A methionine on a strand of the target, a spore cortex-lytic protein from Bacillota, offers a flexible, greasy side chain for a binder to settle against. The binder here is an 89-residue miniprotein.

Target: MSATGYIQVRAYTSAAQYPLKNVAIVITATDGTAVAMRLTDQSGKIAPIPIPVPPLAESQSPDPAERPYAVVNLYAHLAGYEQTEAENLQVFAGTTTVQNLEMIPLSELPDQWDQSVVYDTPPQNL

Starting binder: DKKKEKKLSLEADVKDNPEDIKDLFQKAKDFIKNYKDVELYIRLKNEKGESFEMYIEDDSSSVIELLDFLKKAAIFFKGTIEIEAKAKV

The two are predicted to dock like this:
Amino acid sequence: MSATGYIQVRAYTSAAQYPLKNVAIVITATDGTAVAMRLTDQSGKIAPIPIPVPPLAESQSPDPAERPYAVVNLYAHLAGYEQTEAENLQVFAGTTTVQNLEMIPLSELPDQWDQSVVYDTPPQNL
Amino acid sequence: DKKKEKKLSLEADVKDNPEDIKDLFQKAKDFIKNYKDVELYIRLKNEKGESFEMYIEDDSSSVIELLDFLKKAAIFFKGTIEIEAKAKV
């Protein structure tokens, strides 16, 4: 019988801690399998994601490779911001793991310096 | 201001073919790029029968960026993907 832990997110801009709505959150297992997808609300939070975790009985194993927690990866996206990720999040039974996501705007591109030739041949995959 | 809308509905079983995933997302982007604002609904149903849903209303460029992001995760997805996009003209 598995137990349950939870993941919560707080997404915000870097300096002002302004909450960011509509940040797409994808949670994957370590093999890449999608576990959940959410959008942040007006406070930069999601509905908490339930994650199946090992029950307490397994956590009493003497083998340190038998972990008392689940491991997942988190990926975040918002248009106009750098891609953000948090890998190897540990989720424990009966707890909520809160991931703070500081999102960085893409406004500081190097092409602000005085060279205009970079755009003649756009990348084929962009 | 009547119910004039353009709608695209796509569904695919993408279990073993990432090219079907890329094609599905490309068709959605090709539709969306023709409009200023869209509603996007996406549902993924995995092999265990679990469903993950997402709904957003936004400008088309933001929705296209979202689709590119979700495609990266969807390539490793096993199951069915359903995409519905709507635009008001």
């Amino acid at each position: 019988m598995s137990a349950t832990g939870y993941i919560q997110v707080r997404a915000y801009t870097s300096a002002a801690q302004y909450p960011l709505k509509n940040v797409a959150i994808v949670i994957t297992a370590t093999d890449g399998t999608a576990v959940a997808m959410r959008l942040t609300d007006q406070s930069g939070k999601i509905a908490p994601i339930p994650i199946p975790v090992p029950p307490l009985a397994e956590s009493q194993s003497p083998d340190p490779a038998e972990r008392p927690y689940a491991v997942v990866n988190l990926y975040a996206h918002l248009a106009g911001y750098e891609q953000t990720e948090a890998e190897n999040l540990q989720v424990f039974a009966g707890t909520t793991t809160v991931q703070n996501l500081e999102m960085i705007p893409l406004s500081e591109l190097p092409d602000q310096w005085d060279q205009s030739v970079v755009y003649d041949t756009p990348p084929q995959n962009l | 201001d009547k119910k004039k809308e353009k709608k695209l509905s796509l569904e695919a079983d993408v279990k073993d073919n990432p090219e079907d995933i890329k094609d599905l997302f490309q068709k959605a982007k090709d539709f969306i790029k023709n409009y200023k604002d869209v509603e996007l609904y996406i549902r993924l149903k995995n092999e265990k029968g679990e469903s993950f849903e997402m709904y957003i209303e936004d400008d088309s460029s933001s929705v296209i960026e979202l689709l590119d992001f979700l495609k990266k995760a969807a390539i490793f997805f096993k199951g069915t993907i359903e995409i519905e996009a709507k635009a008001k003209v």

The methionine is target M37, and at the start it meets binder L44, on strand 2, and M54, on strand 3. Also on strand 3, binder F52 lies against target V35 and A36, and I56 against target N22. From helix 2, binder E65 touches target A79, F69 covers target A24, V26, Y75, A76 and H77, and A73 meets target V26.

All structures and effects described here are computed predictions, evaluated at the binding interface, and none is measured. Mutations are always in the binder. Each candidate is built from, and compared with, the working design, meaning the best one so far.

First up is L44M/M54R. Predicted call: sharply reduces binding. Both original side chains lie against target M37, with M54 also reaching target L39, and the candidate has no reliable docked arrangement. A charged arginine may be ill suited to this greasy patch, but the two mutations arrive together and neither can be blamed alone. The starting binder remains the working design.

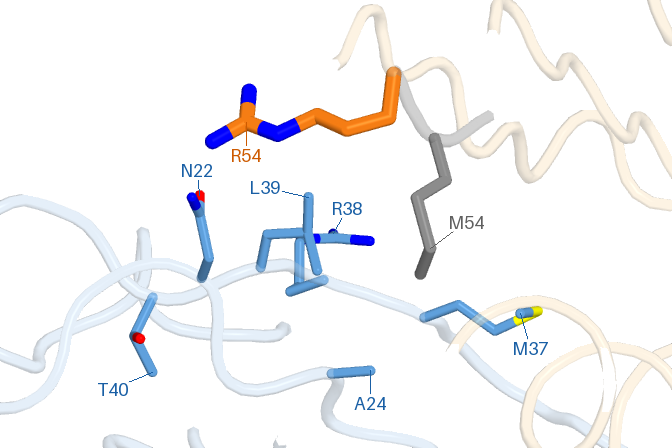
M54R with target N22, A24, M37, R38, L39 and T40; in close-ups the old side chain is gray, the new one orange and the target's residues blue. These views use one predicted model apiece and draw its polar contacts as dashes; the text counts only contacts that most of the models share.

According to the structural model, I56V leaves binding essentially unaffected. Valine is a carbon shorter than isoleucine and loses the contact that this strand 3 position makes with target N22. Meanwhile, binder M54 picks up target A24 and binder F76 picks up target G32. Either the N22 contact is worth little or the new ones offset it. I56 stays.

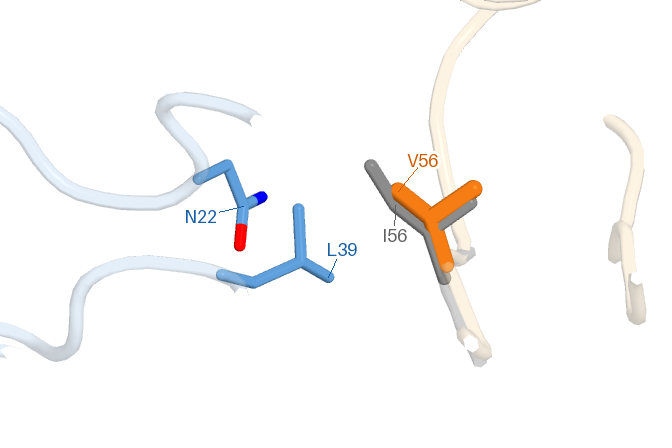
I56V with target N22 and L39.

Once F52N is introduced, the binder is predicted to bind more tightly. Phenylalanine simply rests against target V35 and A36. Asparagine keeps the A36 contact and hydrogen-bonds to the target's M37 backbone and to its R38, while binder F76 gains target G32. A small amide can pair with polar groups along a strand in a way that a phenyl ring cannot, which probably explains the gain. F52N joins the working design.

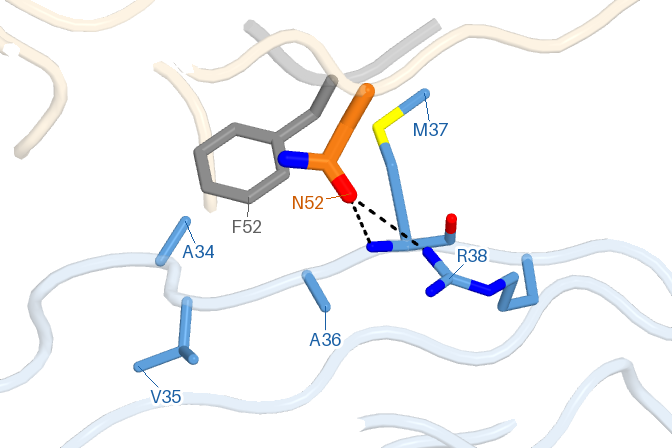
F52N with target A34, V35, A36, M37 and R38.

With L70A/F76L in place, modelled binding falls. Both positions are on helix 2. L70 only grazes target V26 and M37, whereas alanine settles against M37. Leucine at 76 trades the ring's contact with target G32 for a main-chain hydrogen bond with target A34, and binder F77 also meets A34. These new contacts do not explain the decline, and the two mutations cannot be separated. Neither is kept.

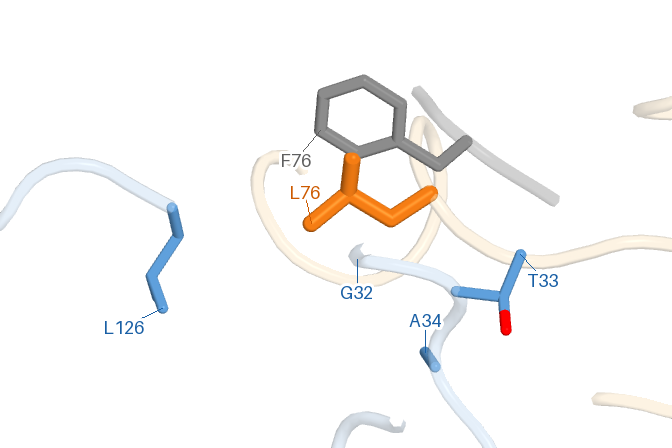
F76L with target G32, T33, A34 and L126.

In this model, M54S appears to leave the binder much worse at binding the target. Methionine stretches from strand 3 across target M37, R38 and L39, and with serine no dependable pose emerges. A short, polar side chain presumably cannot supply the nonpolar surface that holds the strand there. The working design keeps M54.

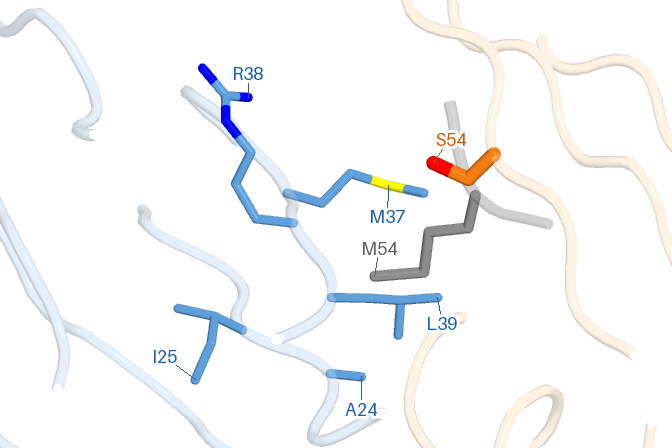
M54S, laid onto the earlier design's pose, with target A24, I25, M37, R38 and L39.

If I42D is applied, binding is expected to go down. Neither isoleucine nor aspartate at this strand 2 position makes lasting contact with the target, so the contacts offer no explanation. One possibility is that a charged residue with little preference for strands unsettles the binder's own fold. I42 stays.

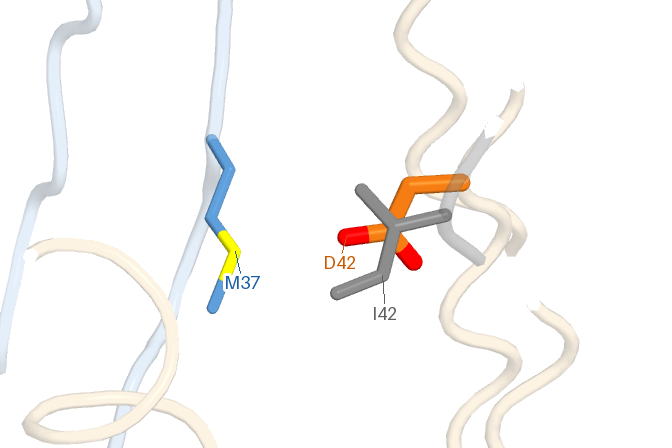
I42D with target M37.

Next is N52Y. Predicted call: reduces binding. Tyrosine leans on target A36 and R38, but the asparagine's hydrogen bonds to R38 and the M37 backbone are gone. Both aromatic residues seen at this position now trail asparagine, suggesting that well-placed polar atoms matter more here than ring surface. N52 is retained.

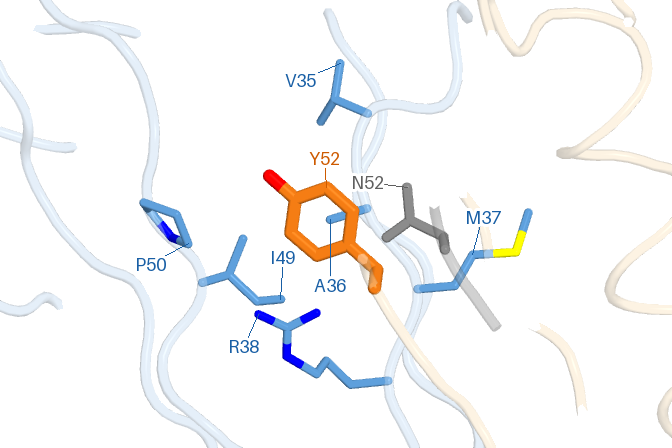
N52Y with target V35, A36, M37, R38, I49 and P50.

According to the structural model, M54W greatly decreases binding. Tryptophan still covers target M37, R38 and L39, and even adds a hydrogen bond to the M37 backbone. However, binder N52 loses its contact with target A36 and its bond to R38, and binder F76 leaves target G32. The rigid ring may disturb the seating of other side chains. With serine also faring badly, the position seems to need methionine's intermediate size and flexibility, and M54 stays.

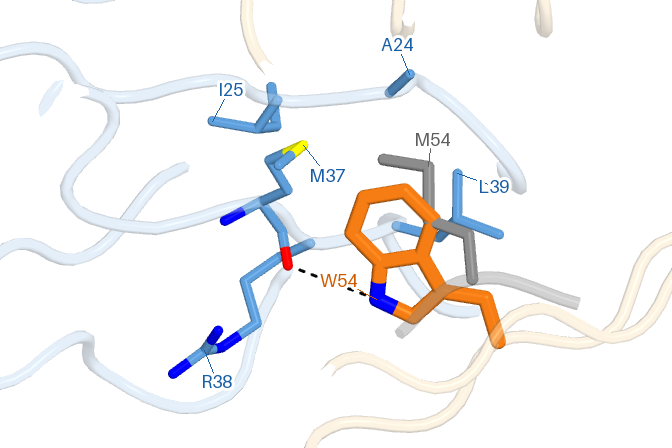
M54W with target A24, I25, M37, R38 and L39.

Once N52Y/L66Q is introduced, the binder is predicted to be far weaker. In the working design, N52 hydrogen-bonds to the target and L66, on helix 2, only brushes target A24 and H77. The candidate cannot be docked with any certainty. N52Y alone costs less, so the glutamine probably adds harm, perhaps by removing nonpolar support at the interface, though it is not tested by itself. Both mutations are dropped.

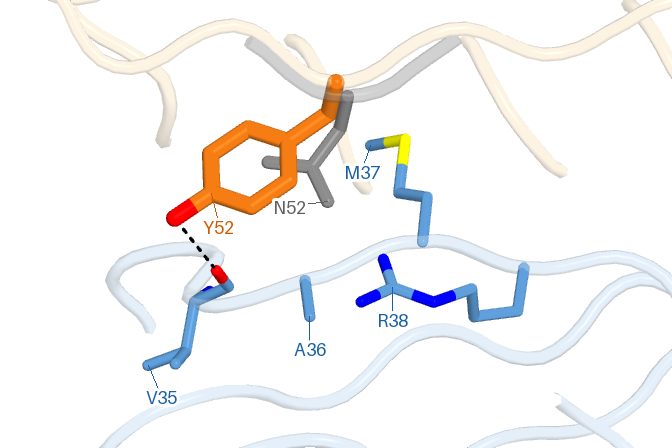
N52Y with target V35, A36, M37 and R38.

With F76K in place, predicted binding rises. The phenylalanine on helix 2 rests against G32 in a target loop, while lysine hydrogen-bonds to the backbone of neighbouring D31. Binder N52 also gains a bond to the backbone of target V35. A flexible side chain with a polar tip plausibly suits the loop's exposed main chain better than a ring does. F76K is carried forward alongside F52N.

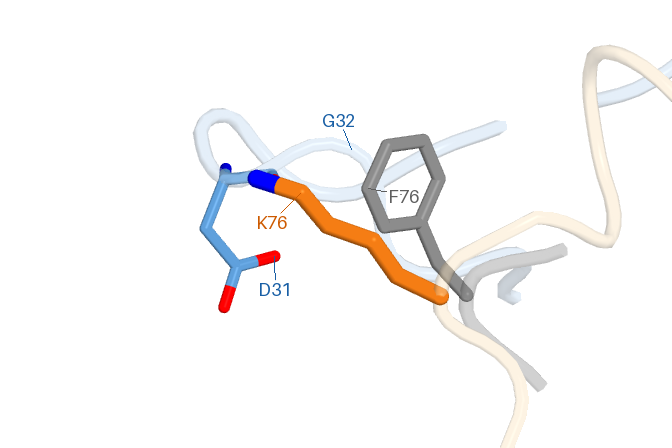
F76K with target D31 and G32.

In this model, F69S appears to leave the binder worse at binding the target. Phenylalanine spans target A24, V26, Y75, A76 and H77, but serine reaches only H77, with which it forms a hydrogen bond. The binder shifts: its N46 meets target T33, its L66 meets target N22, and its I56 moves from N22 to target L39. Binder N52 loses the target V35 bond and M54 loses target A24. The ring seems to anchor helix 2, and F69 stays.

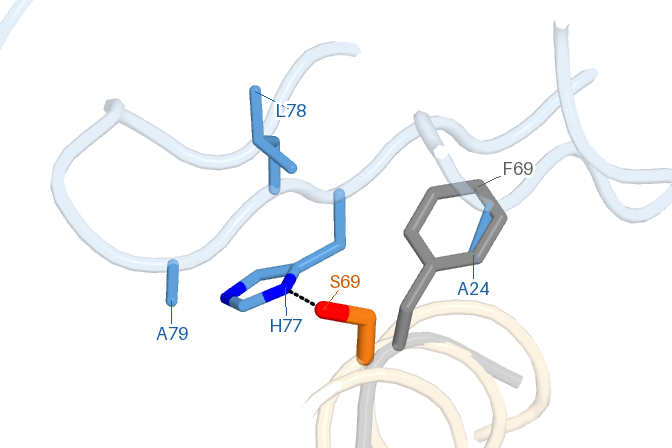
F69S, with the old binder laid onto the new pose, beside target A24, H77, L78 and A79.

If E65W is applied, binding is expected to go down steeply. The glutamate on helix 2 touches target A79, and tryptophan extends that contact to target H77 and L106. The larger footprint does not account for the loss. Glutamate's charge or its fit in the helix may matter more than added surface. The mutation is set aside.

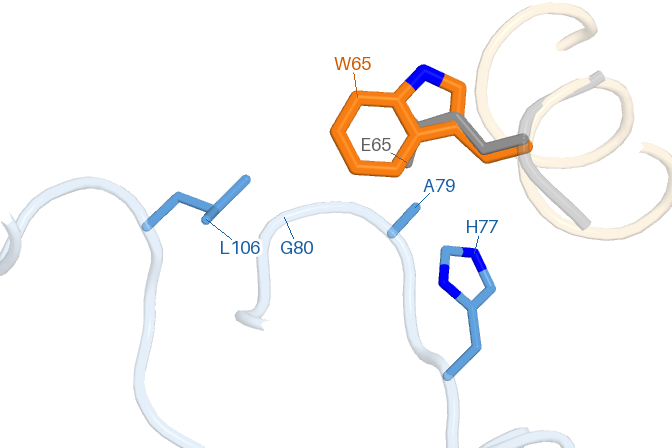
E65W with target H77, A79, G80 and L106.

The next candidate is E65D. Predicted call: reduces binding. Aspartate keeps the charge but is a carbon shorter, and only skims target H77 and A79, although binder L70 gains target M37. Charge alone therefore looks insufficient. Glutamate's reach to A79, or its greater preference for helices, may also count. E65 remains.

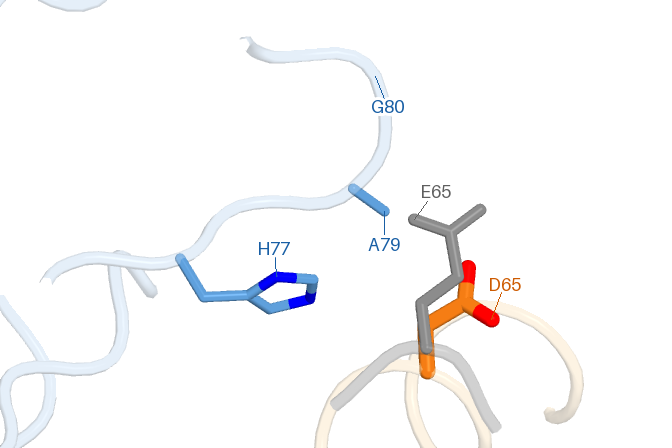
E65D with target H77, A79 and G80.

According to the structural model, F69D strongly decreases binding. Aspartate touches target H77 and L78 and hydrogen-bonds to H77 and the A79 backbone, but abandons target A24, V26, Y75 and A76. The pose moves again, bringing binder L44, I56 and L66 to target A36, L39 and N22, respectively. Binder N52 loses its bonds to the target's V35 and M37 backbone, and M54 loses target A24. As with serine, new hydrogen bonds apparently cannot replace the ring's broad nonpolar contact. F69 is kept.

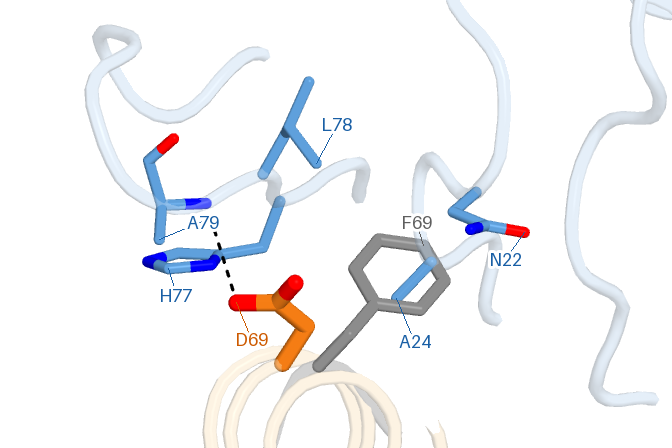
F69D, with the old binder laid onto the new pose, beside target N22, A24, H77, L78 and A79.

Once D13K/L44I is introduced, the model predicts a tighter binder. Position 13, on strand 1, has no persistent target contact with either charge. Isoleucine at 44 meets target M37 as leucine does, and binder L70 and A73 now join it there. Binder N52 leans on target R38, giving up target A36 and the V35 bond, and M54 leaves target A24. Closer enclosure of M37 may explain the gain, but neither mutation can take the credit alone. Both enter the working design.

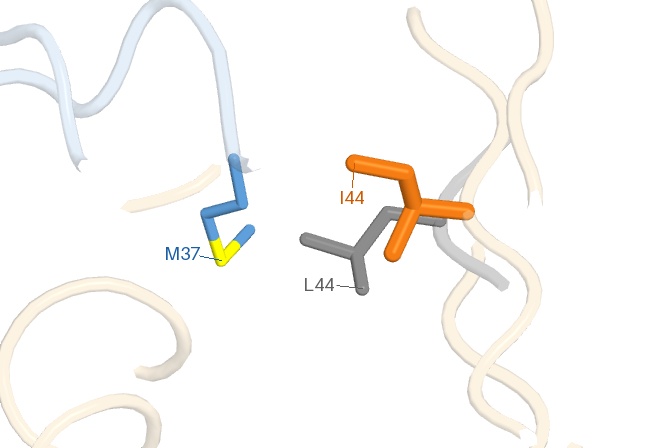
L44I, with the old binder laid onto the new pose, beside target M37.

With F77A in place, modelled binding falls. In the working design, this loop phenylalanine lies against target A34 and M37, and alanine holds neither. Binder L70 also loses M37, and binder K76 loses the main-chain hydrogen bond it now makes with A34, touching target G32 instead. Binder N52 slides from target R38 to A36 and M37. The ring probably helps close the nonpolar cluster around M37, so F77 stays.

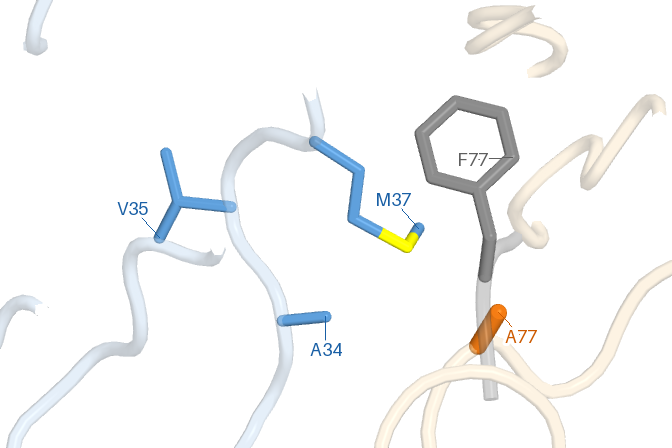
F77A with target A34, V35 and M37.

In this model, E50I appears to leave the binder far worse at binding the target. The strand 3 glutamate makes only glancing contact with target P50, and isoleucine makes no stable contact at all. Binder N52 shifts its side-chain contact from target R38 to M37. These small changes do not explain so large a drop. The working design keeps E50.

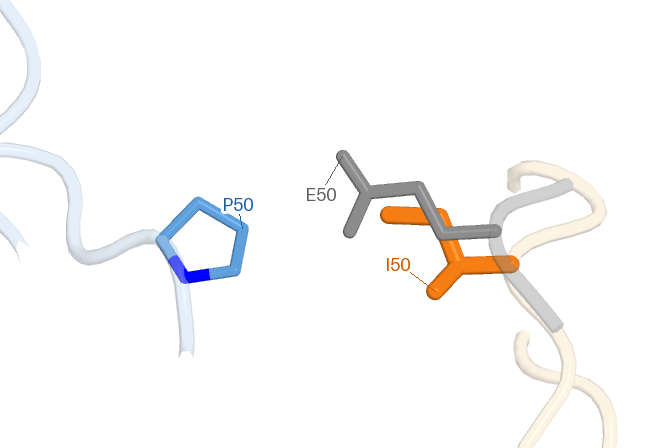
E50I with target P50.

If E65V is applied, binding is expected to go down sharply. Valine touches target H77 in place of A79, and binder N52 loses its hydrogen bond to the target's M37 backbone. Valine is short, uncharged and a poor helix former. Taken with tryptophan and aspartate, it suggests that this position depends on glutamate's combination of charge, length and helical fit. E65 stays.

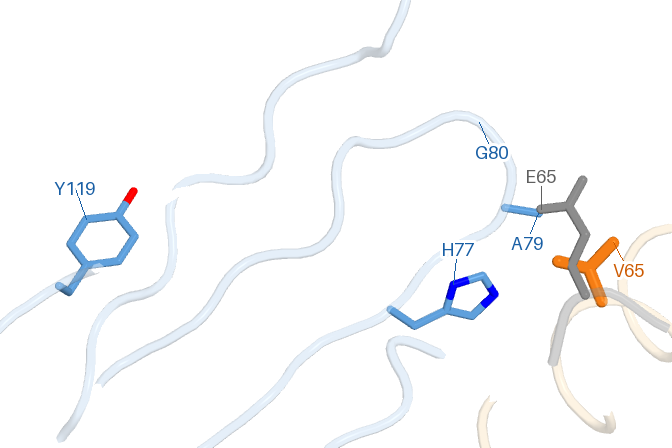
E65V with target H77, A79, G80 and Y119.

The best design overall carries D13K/L44I/F52N/F76K. It is predicted to bind far better than the starting binder, and its interface is modelled with confidence.

Final binder: DKKKEKKLSLEAKVKDNPEDIKDLFQKAKDFIKNYKDVELYIRIKNEKGESNEMYIEDDSSSVIELLDFLKKAAIKFKGTIEIEAKAKV

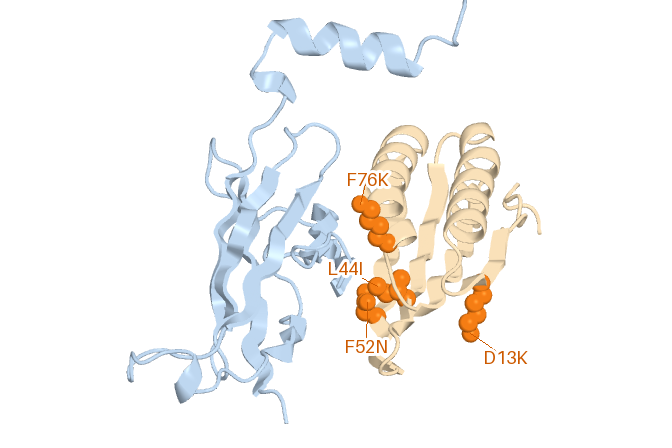
The whole final complex, with the target pale blue, the binder pale orange and the side chains that differ from the start as orange spheres.

For this target, the predictions favor a nonpolar surround for its M37, supplied by binder I44, M54, L70, A73 and F77. Methionine at 54 and the ring at 77 look especially useful. A second anchor is binder F69, whose aromatic ring covers target A24, V26, Y75, A76 and H77. Beside these, the predictions favor a small amide at binder position 52, to hydrogen-bond with the target's M37 backbone and R38, lysine at 76 by the target's D31 to A34 loop, and glutamate at 65 against target A79. Binder position 56 accepts isoleucine or valine.

The predictions argue against aromatic rings at binder position 52, a much smaller or bulkier residue at 54, small polar residues at 69, and tryptophan, aspartate or valine at 65. They also favor keeping binder I42 and E50, even though these make little or no contact with the target. Extra contacts or hydrogen bonds are not enough by themselves, particularly when they come at the expense of the nonpolar anchors or the bonds made by binder N52.